# Side-chain recognition in a minibinder for a MaoC family dehydratase

The target is a MaoC family dehydratase from Chloroflexota, and the sequence used may be one domain of it. Its site combines a stretch of β-strand with neighbouring helices and loops.

Target sequence: MPEASLLTDEVRALVGRETRLGRVQVTPRAYRRAYEVYVGGAPARVPAEGEPVPGYVITGLESESEAPPFPELLPNSLLIANEWAFERPLRMGEWLEMVHRVTDVRERFGGRFGYSIDVLSETAFFDAEGRLVARSGRTMTQYSAAESGAGGEE

Starting 64-residue minibinder: MKIKLTLYVKSEDDTIETIGMKILAALPNIVKITVRADIEEIELDDKGELRPTGFDVNIEMEAA

At the outset, the binder's second strand pairs with the target's backbone between Ile80 and Phe86. Its first helix lies against that strand and the target's helical residues Tyr38, Tyr56 and Thr59, while contacts near the target's Arg112 and Tyr143 extend the interface.

All structures and binding effects described here are computed, and none is measured. Each variant carries one substitution and is compared with the reference, the best design up to that point.

## K32P

The binder's Lys32, in the loop before the second strand, touches the target's Glu83 and Ala85 and forms a salt bridge with Glu83. Predicted affinity after K32P stands above that of the reference, and this variant becomes the new reference.

Pro32 only grazes the target's Phe86 and Glu87, but the whole binder shifts. Its Val31 and Ile33 lose their original backbone hydrogen bonds, and its Ala37 now pairs with the target's Asn82 instead of Ile80. The binder's Leu24 gains the target's Gly55 and Tyr56, and Val31 reaches Arg88. Proline restricts the backbone and lacks an amide hydrogen, so it probably helps by favouring a different strand alignment.

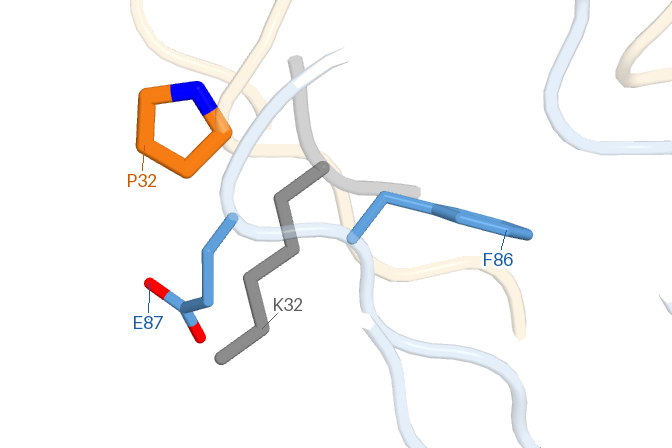
K32P beside the target's Phe86 and Glu87, with the old binder laid onto the new pose, the old side chain gray, the new one orange and target residues blue. The close-ups each come from a single predicted structure, whose polar contacts are dashed; the discussion ignores those that don't recur across predictions.

## A37Y

Ala37, in the binder's second strand, forms a backbone hydrogen bond with the target's Asn82. After A37Y, the binder is predicted to hold the target far more loosely than the reference does, and alanine stays.

Tyr37 keeps the hydrogen bond and adds contact with the target's Asn82 and Trp84. The likely difficulty is bulk, since a large ring may crowd the space beside Trp84 even while touching more of the target.

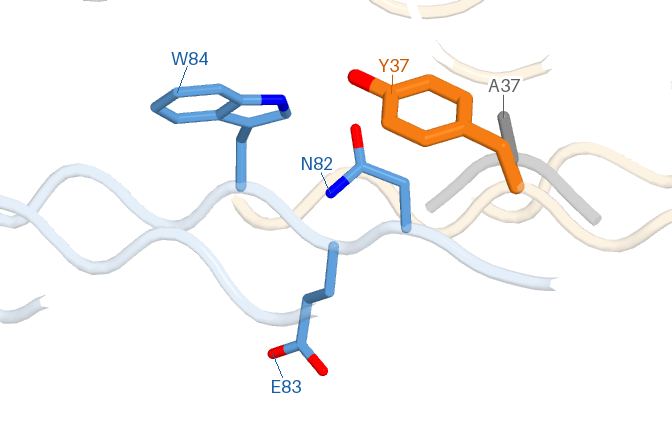
A37Y with the target's Asn82, Glu83 and Trp84.

## E17D

Glu17, on the binder's first helix, rests against the target's Thr59 and Trp84. With E17D, the binder is expected to grip the target less well, so the reference is unchanged.

Asp17 merely brushes the target's Tyr38, Leu79 and Asn82, and the binder's Leu24 loses Gly55 and Tyr56. Aspartate preserves the charge but is shorter by a methylene group, which suggests that reach matters here.

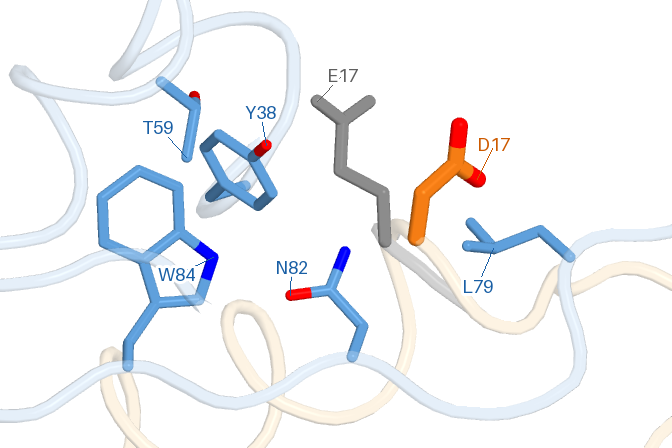
E17D among the target's Tyr38, Thr59, Leu79, Asn82 and Trp84.

## D38F

The binder's Asp38, on the second strand, makes only glancing contact with the target's Ile80 and Ala81. The D38F variant shows essentially unchanged predicted binding and is not carried forward.

Phe38 lies against the target's Ala81, and the binder's Glu17 gains a hydrogen bond to the target's Tyr38. An alanine offers a ring little surface to bury, which may be why the extra hydrophobicity earns nothing.

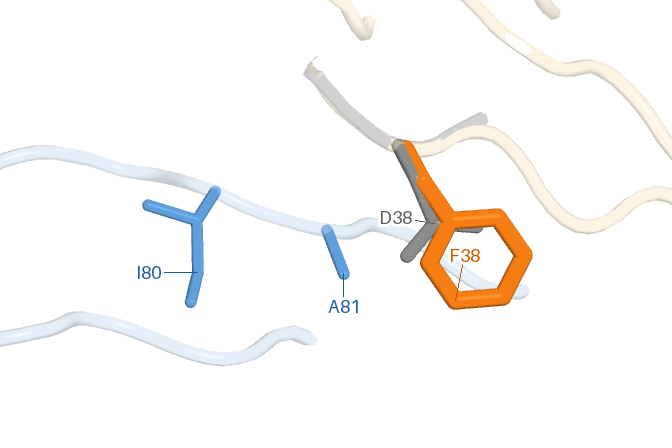
D38F beside the target's Ile80 and Ala81.

## M21Q

Met21, on the binder's helix, nestles among the target's Tyr38, Tyr56, Thr59 and Trp84. Computed affinity after M21Q falls below that of the reference, which keeps its methionine.

Gln21 still meets the aromatic residues and forms a hydrogen bond with the target's Thr59. Glutamine is about as long as methionine, but its amide is costly to remove from water. The new bond apparently cannot repay that cost in a largely nonpolar pocket.

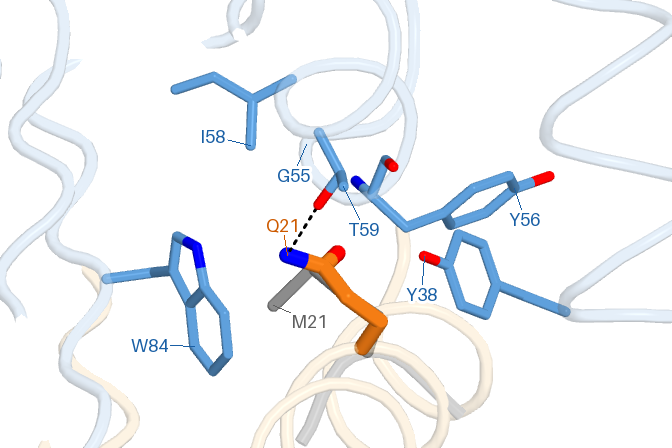
M21Q with the target's Tyr38, Gly55, Tyr56, Ile58, Thr59 and Trp84.

## M21A

This substitution trims the same binder methionine, seated between the target's aromatic rings and Thr59, to a methyl group. After M21A, the modelled binder holds on more loosely than the reference, and Met21 is again retained.

Ala21 reaches only the target's Tyr38, giving up Tyr56, Thr59 and Trp84. Taken with the glutamine result, this suggests that the pocket needs both length and nonpolar character, and each replacement supplies only one.

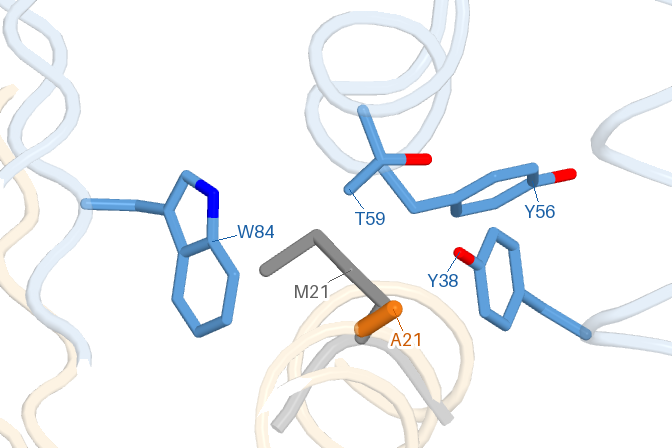
M21A with the target's Tyr38, Tyr56, Thr59 and Trp84.

## A37V

The binder's Ala37 still meets the target through its backbone bond to Asn82. With A37V, the binder is predicted to grip the target better, and this variant, which also carries K32P, becomes the reference.

Val37 keeps that bond, and the contact changes appear elsewhere. The binder's Ile16 gains the target's Trp84, and its Glu17 touches and hydrogen-bonds to Tyr38, while its Thr18 and Lys22 leave that ring. Valine favours β-structure and is much smaller than tyrosine, so it may steady the strand without crowding. The binder's Val35 loses contact with Trp84 in both position 37 variants, so that loss cannot explain their opposite outcomes.

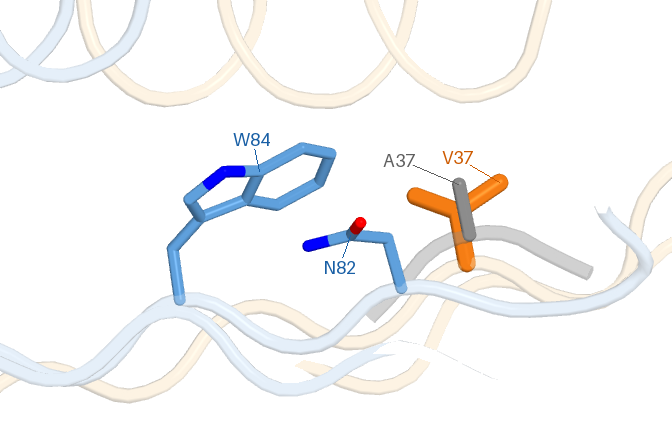
A37V beside the target's Asn82 and Trp84.

## L50F

Leu50, on the binder's third strand, touches the target's Phe113, Tyr143 and Ala150. The L50F variant shows about the same computed binding as the reference, so leucine stays.

Phe50 keeps the target's Phe113 and Tyr143 and exchanges Ala150 for Ala146. This patch seems to accommodate a ring without preferring it to an aliphatic chain.

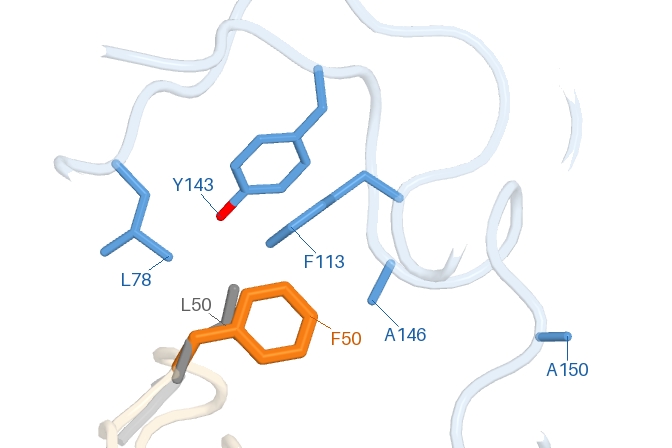
L50F with the target's Leu78, Phe113, Tyr143, Ala146 and Ala150.

## E40D

Glu40, on the binder's second strand, has a backbone hydrogen bond to the target's Arg112. Predicted affinity after E40D stands level with that of the reference, and the substitution is set aside.

Asp40 makes the same bond. Because the interaction runs through the main chain, side-chain length probably matters little.

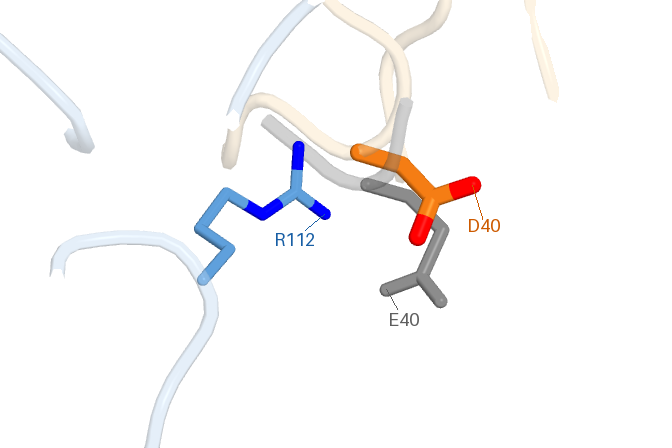
E40D beside the target's Arg112.

## I42F

Further along that strand, the binder's Ile42 leans on the target's Arg112. After I42F, the binder is expected to hold on about as tightly as the reference, which remains in place.

Phe42 keeps Arg112 and adds the target's Leu78 and Phe113. However, the binder's Ile39 loses Leu78, and its Leu50 loses Phe113 and Tyr143. The ring appears to take over surface that its neighbours already covered, for no net gain.

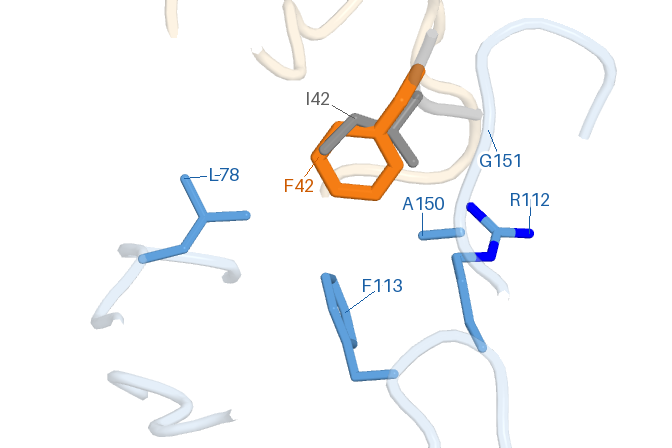
I42F with the target's Leu78, Arg112, Phe113, Ala150 and Gly151.

## I16R

Ile16, on the binder's helix, covers the target's Leu79, Ile80, Ala81, Asn82 and Trp84. With I16R, the modelled grip on the target is far worse, and isoleucine is kept.

Arg16 touches only the target's Leu78 and Leu79, forming a hydrogen bond to the Leu79 backbone. The adjacent binder residue Glu17 loses its contacts with the target's Tyr38 and Thr59. A long, charged side chain probably cannot occupy the sheltered position that suits isoleucine, and displacing it seems to unseat this part of the helix.

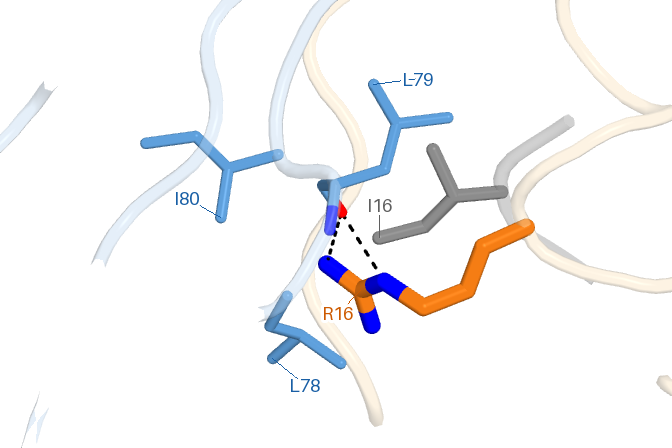
I16R with the target's Leu78, Leu79 and Ile80, with the old binder laid onto the new pose.

## L50P

Here proline replaces the binder's Leu50, which lies against the target's Phe113, Tyr143 and Ala150. The L50P variant shows no appreciable change in predicted binding and is not adopted.

Pro50 touches the target's Leu78 and Tyr143, while the binder's Ile42 picks up Phe113. Leucine, phenylalanine and proline all retain Tyr143, so modest nonpolar contact may be all this position needs.

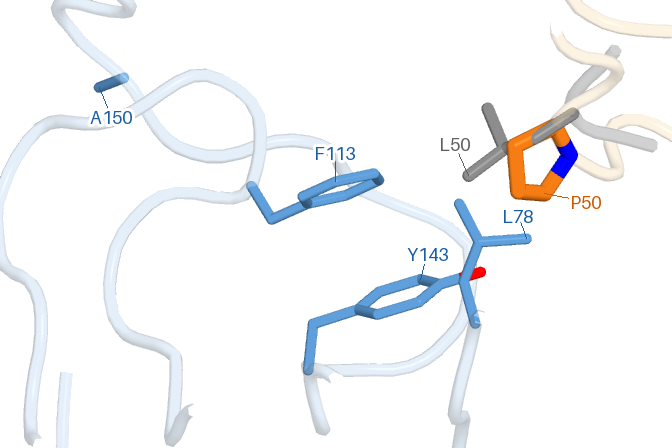
L50P with the target's Leu78, Phe113, Tyr143 and Ala150.

## P32K

This substitution restores the original lysine in place of the binder's Pro32, which skims the target's Phe86 and Glu87, while Val37 remains. Computed affinity after P32K stands far below that of the reference, so proline stays.

Lys32 recovers its contact with the target's Ala85 and its salt bridge with Glu83, but also lies near the like-charged Arg135. The binder shifts, and its Val31 pairs with the target's Phe86 as it did at the start. Its helix loses contacts between Ile16 and Trp84, Glu17 and Tyr38, and Met21 and Ile58. This supports the inference that proline's value lies in the alignment it favours, which outweighs a salt bridge.

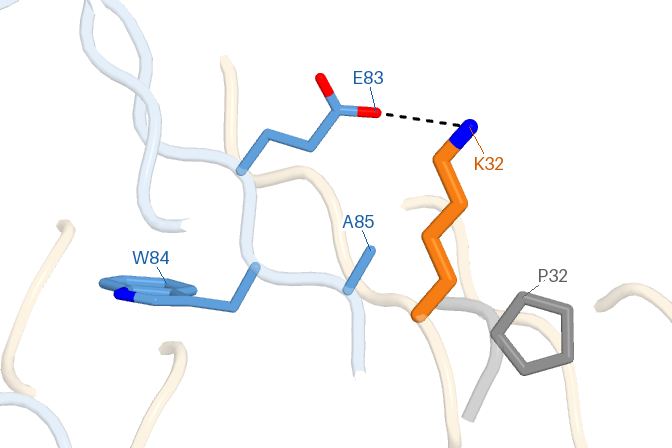
P32K with the target's Glu83, Trp84 and Ala85, with the old binder laid onto the new pose.

## E40A

This substitution removes the carboxylate of the binder's Glu40, whose backbone bonds to the target's Arg112. After E40A, the binder is predicted to hold on about as tightly as the reference, and glutamate is retained.

Ala40 preserves the bond. As with aspartate, the main chain seems to do the work, and the charge appears dispensable despite the nearby arginine.

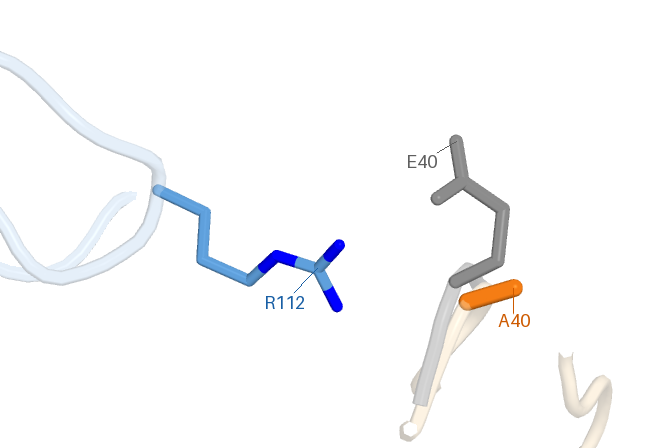
E40A beside the target's Arg112.

## A25L

Ala25, on the binder's helix, touches the target's Tyr56. With A25L, the expected grip is about the same, and the reference stands.

Leu25 keeps Tyr56 and also reaches the target's Val39. The contacts do not explain why this added nonpolar surface brings no benefit.

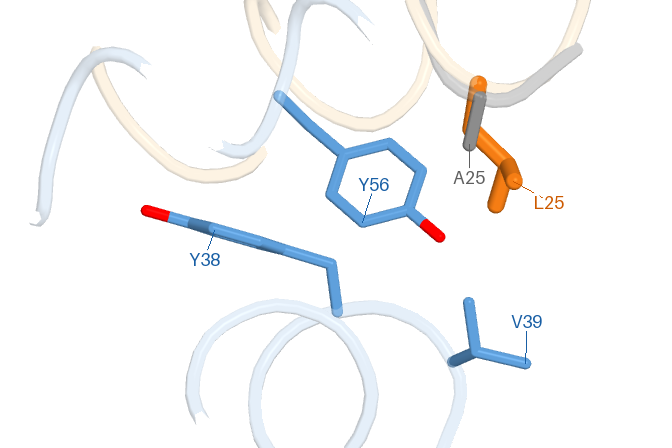
A25L with the target's Tyr38, Val39 and Tyr56.

## R36Q

Arg36, on the binder's second strand, lies along the target's Glu83 and forms a salt bridge with it. The R36Q variant shows much the same predicted binding and is not carried forward.

Gln36 keeps the contact but loses the charge pairing. The bridge probably contributes little, as is common where water competes for charged groups.

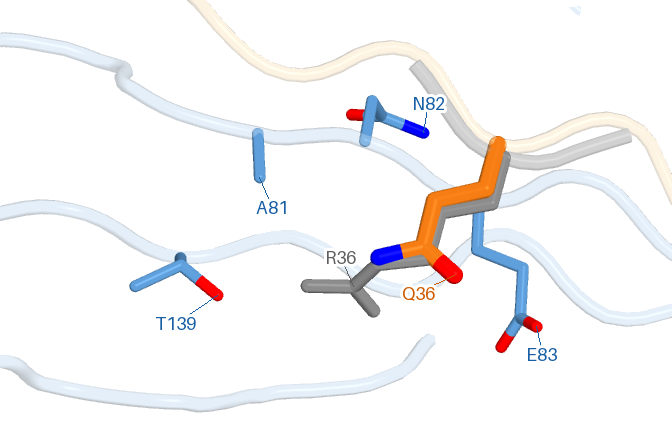
R36Q with the target's Ala81, Asn82, Glu83 and Thr139.

## The resulting design

The best design combines K32P and A37V. It is predicted to bind far better than the starting design, and its interface is modelled with confidence.

Final sequence: MKIKLTLYVKSEDDTIETIGMKILAALPNIVPITVRVDIEEIELDDKGELRPTGFDVNIEMEAA

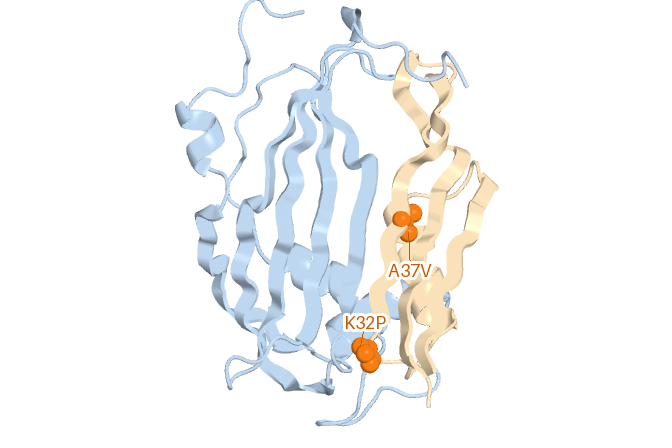
The final complex, with the target pale blue, the binder pale orange and the side chains that differ from the start as orange spheres.

## What the target wants from a binder

The predictions favour a strand paired with the target's backbone, joining binder Ile33, Val35, Val37 and Ile39 to target Phe86, Trp84, Asn82 and Ile80, respectively. Proline at binder position 32 appears to set this alignment, and compact, β-branched valine suits position 37.

On the binder's helix, they favour nonpolar isoleucine at 16 over the target's strand, glutamate at 17 with the reach to meet Tyr38 and Thr59, and long, nonpolar methionine at 21 among Tyr38, Tyr56, Ile58 and Trp84. Binder positions 25, 36, 38, 40, 42 and 50 tolerate the replacements tried without a predicted gain.

The changes to avoid, on these predictions, are above all arginine at 16, lysine at 32 and a bulky ring at 37, followed by a shorter acid at 17 and a polar or small residue at 21.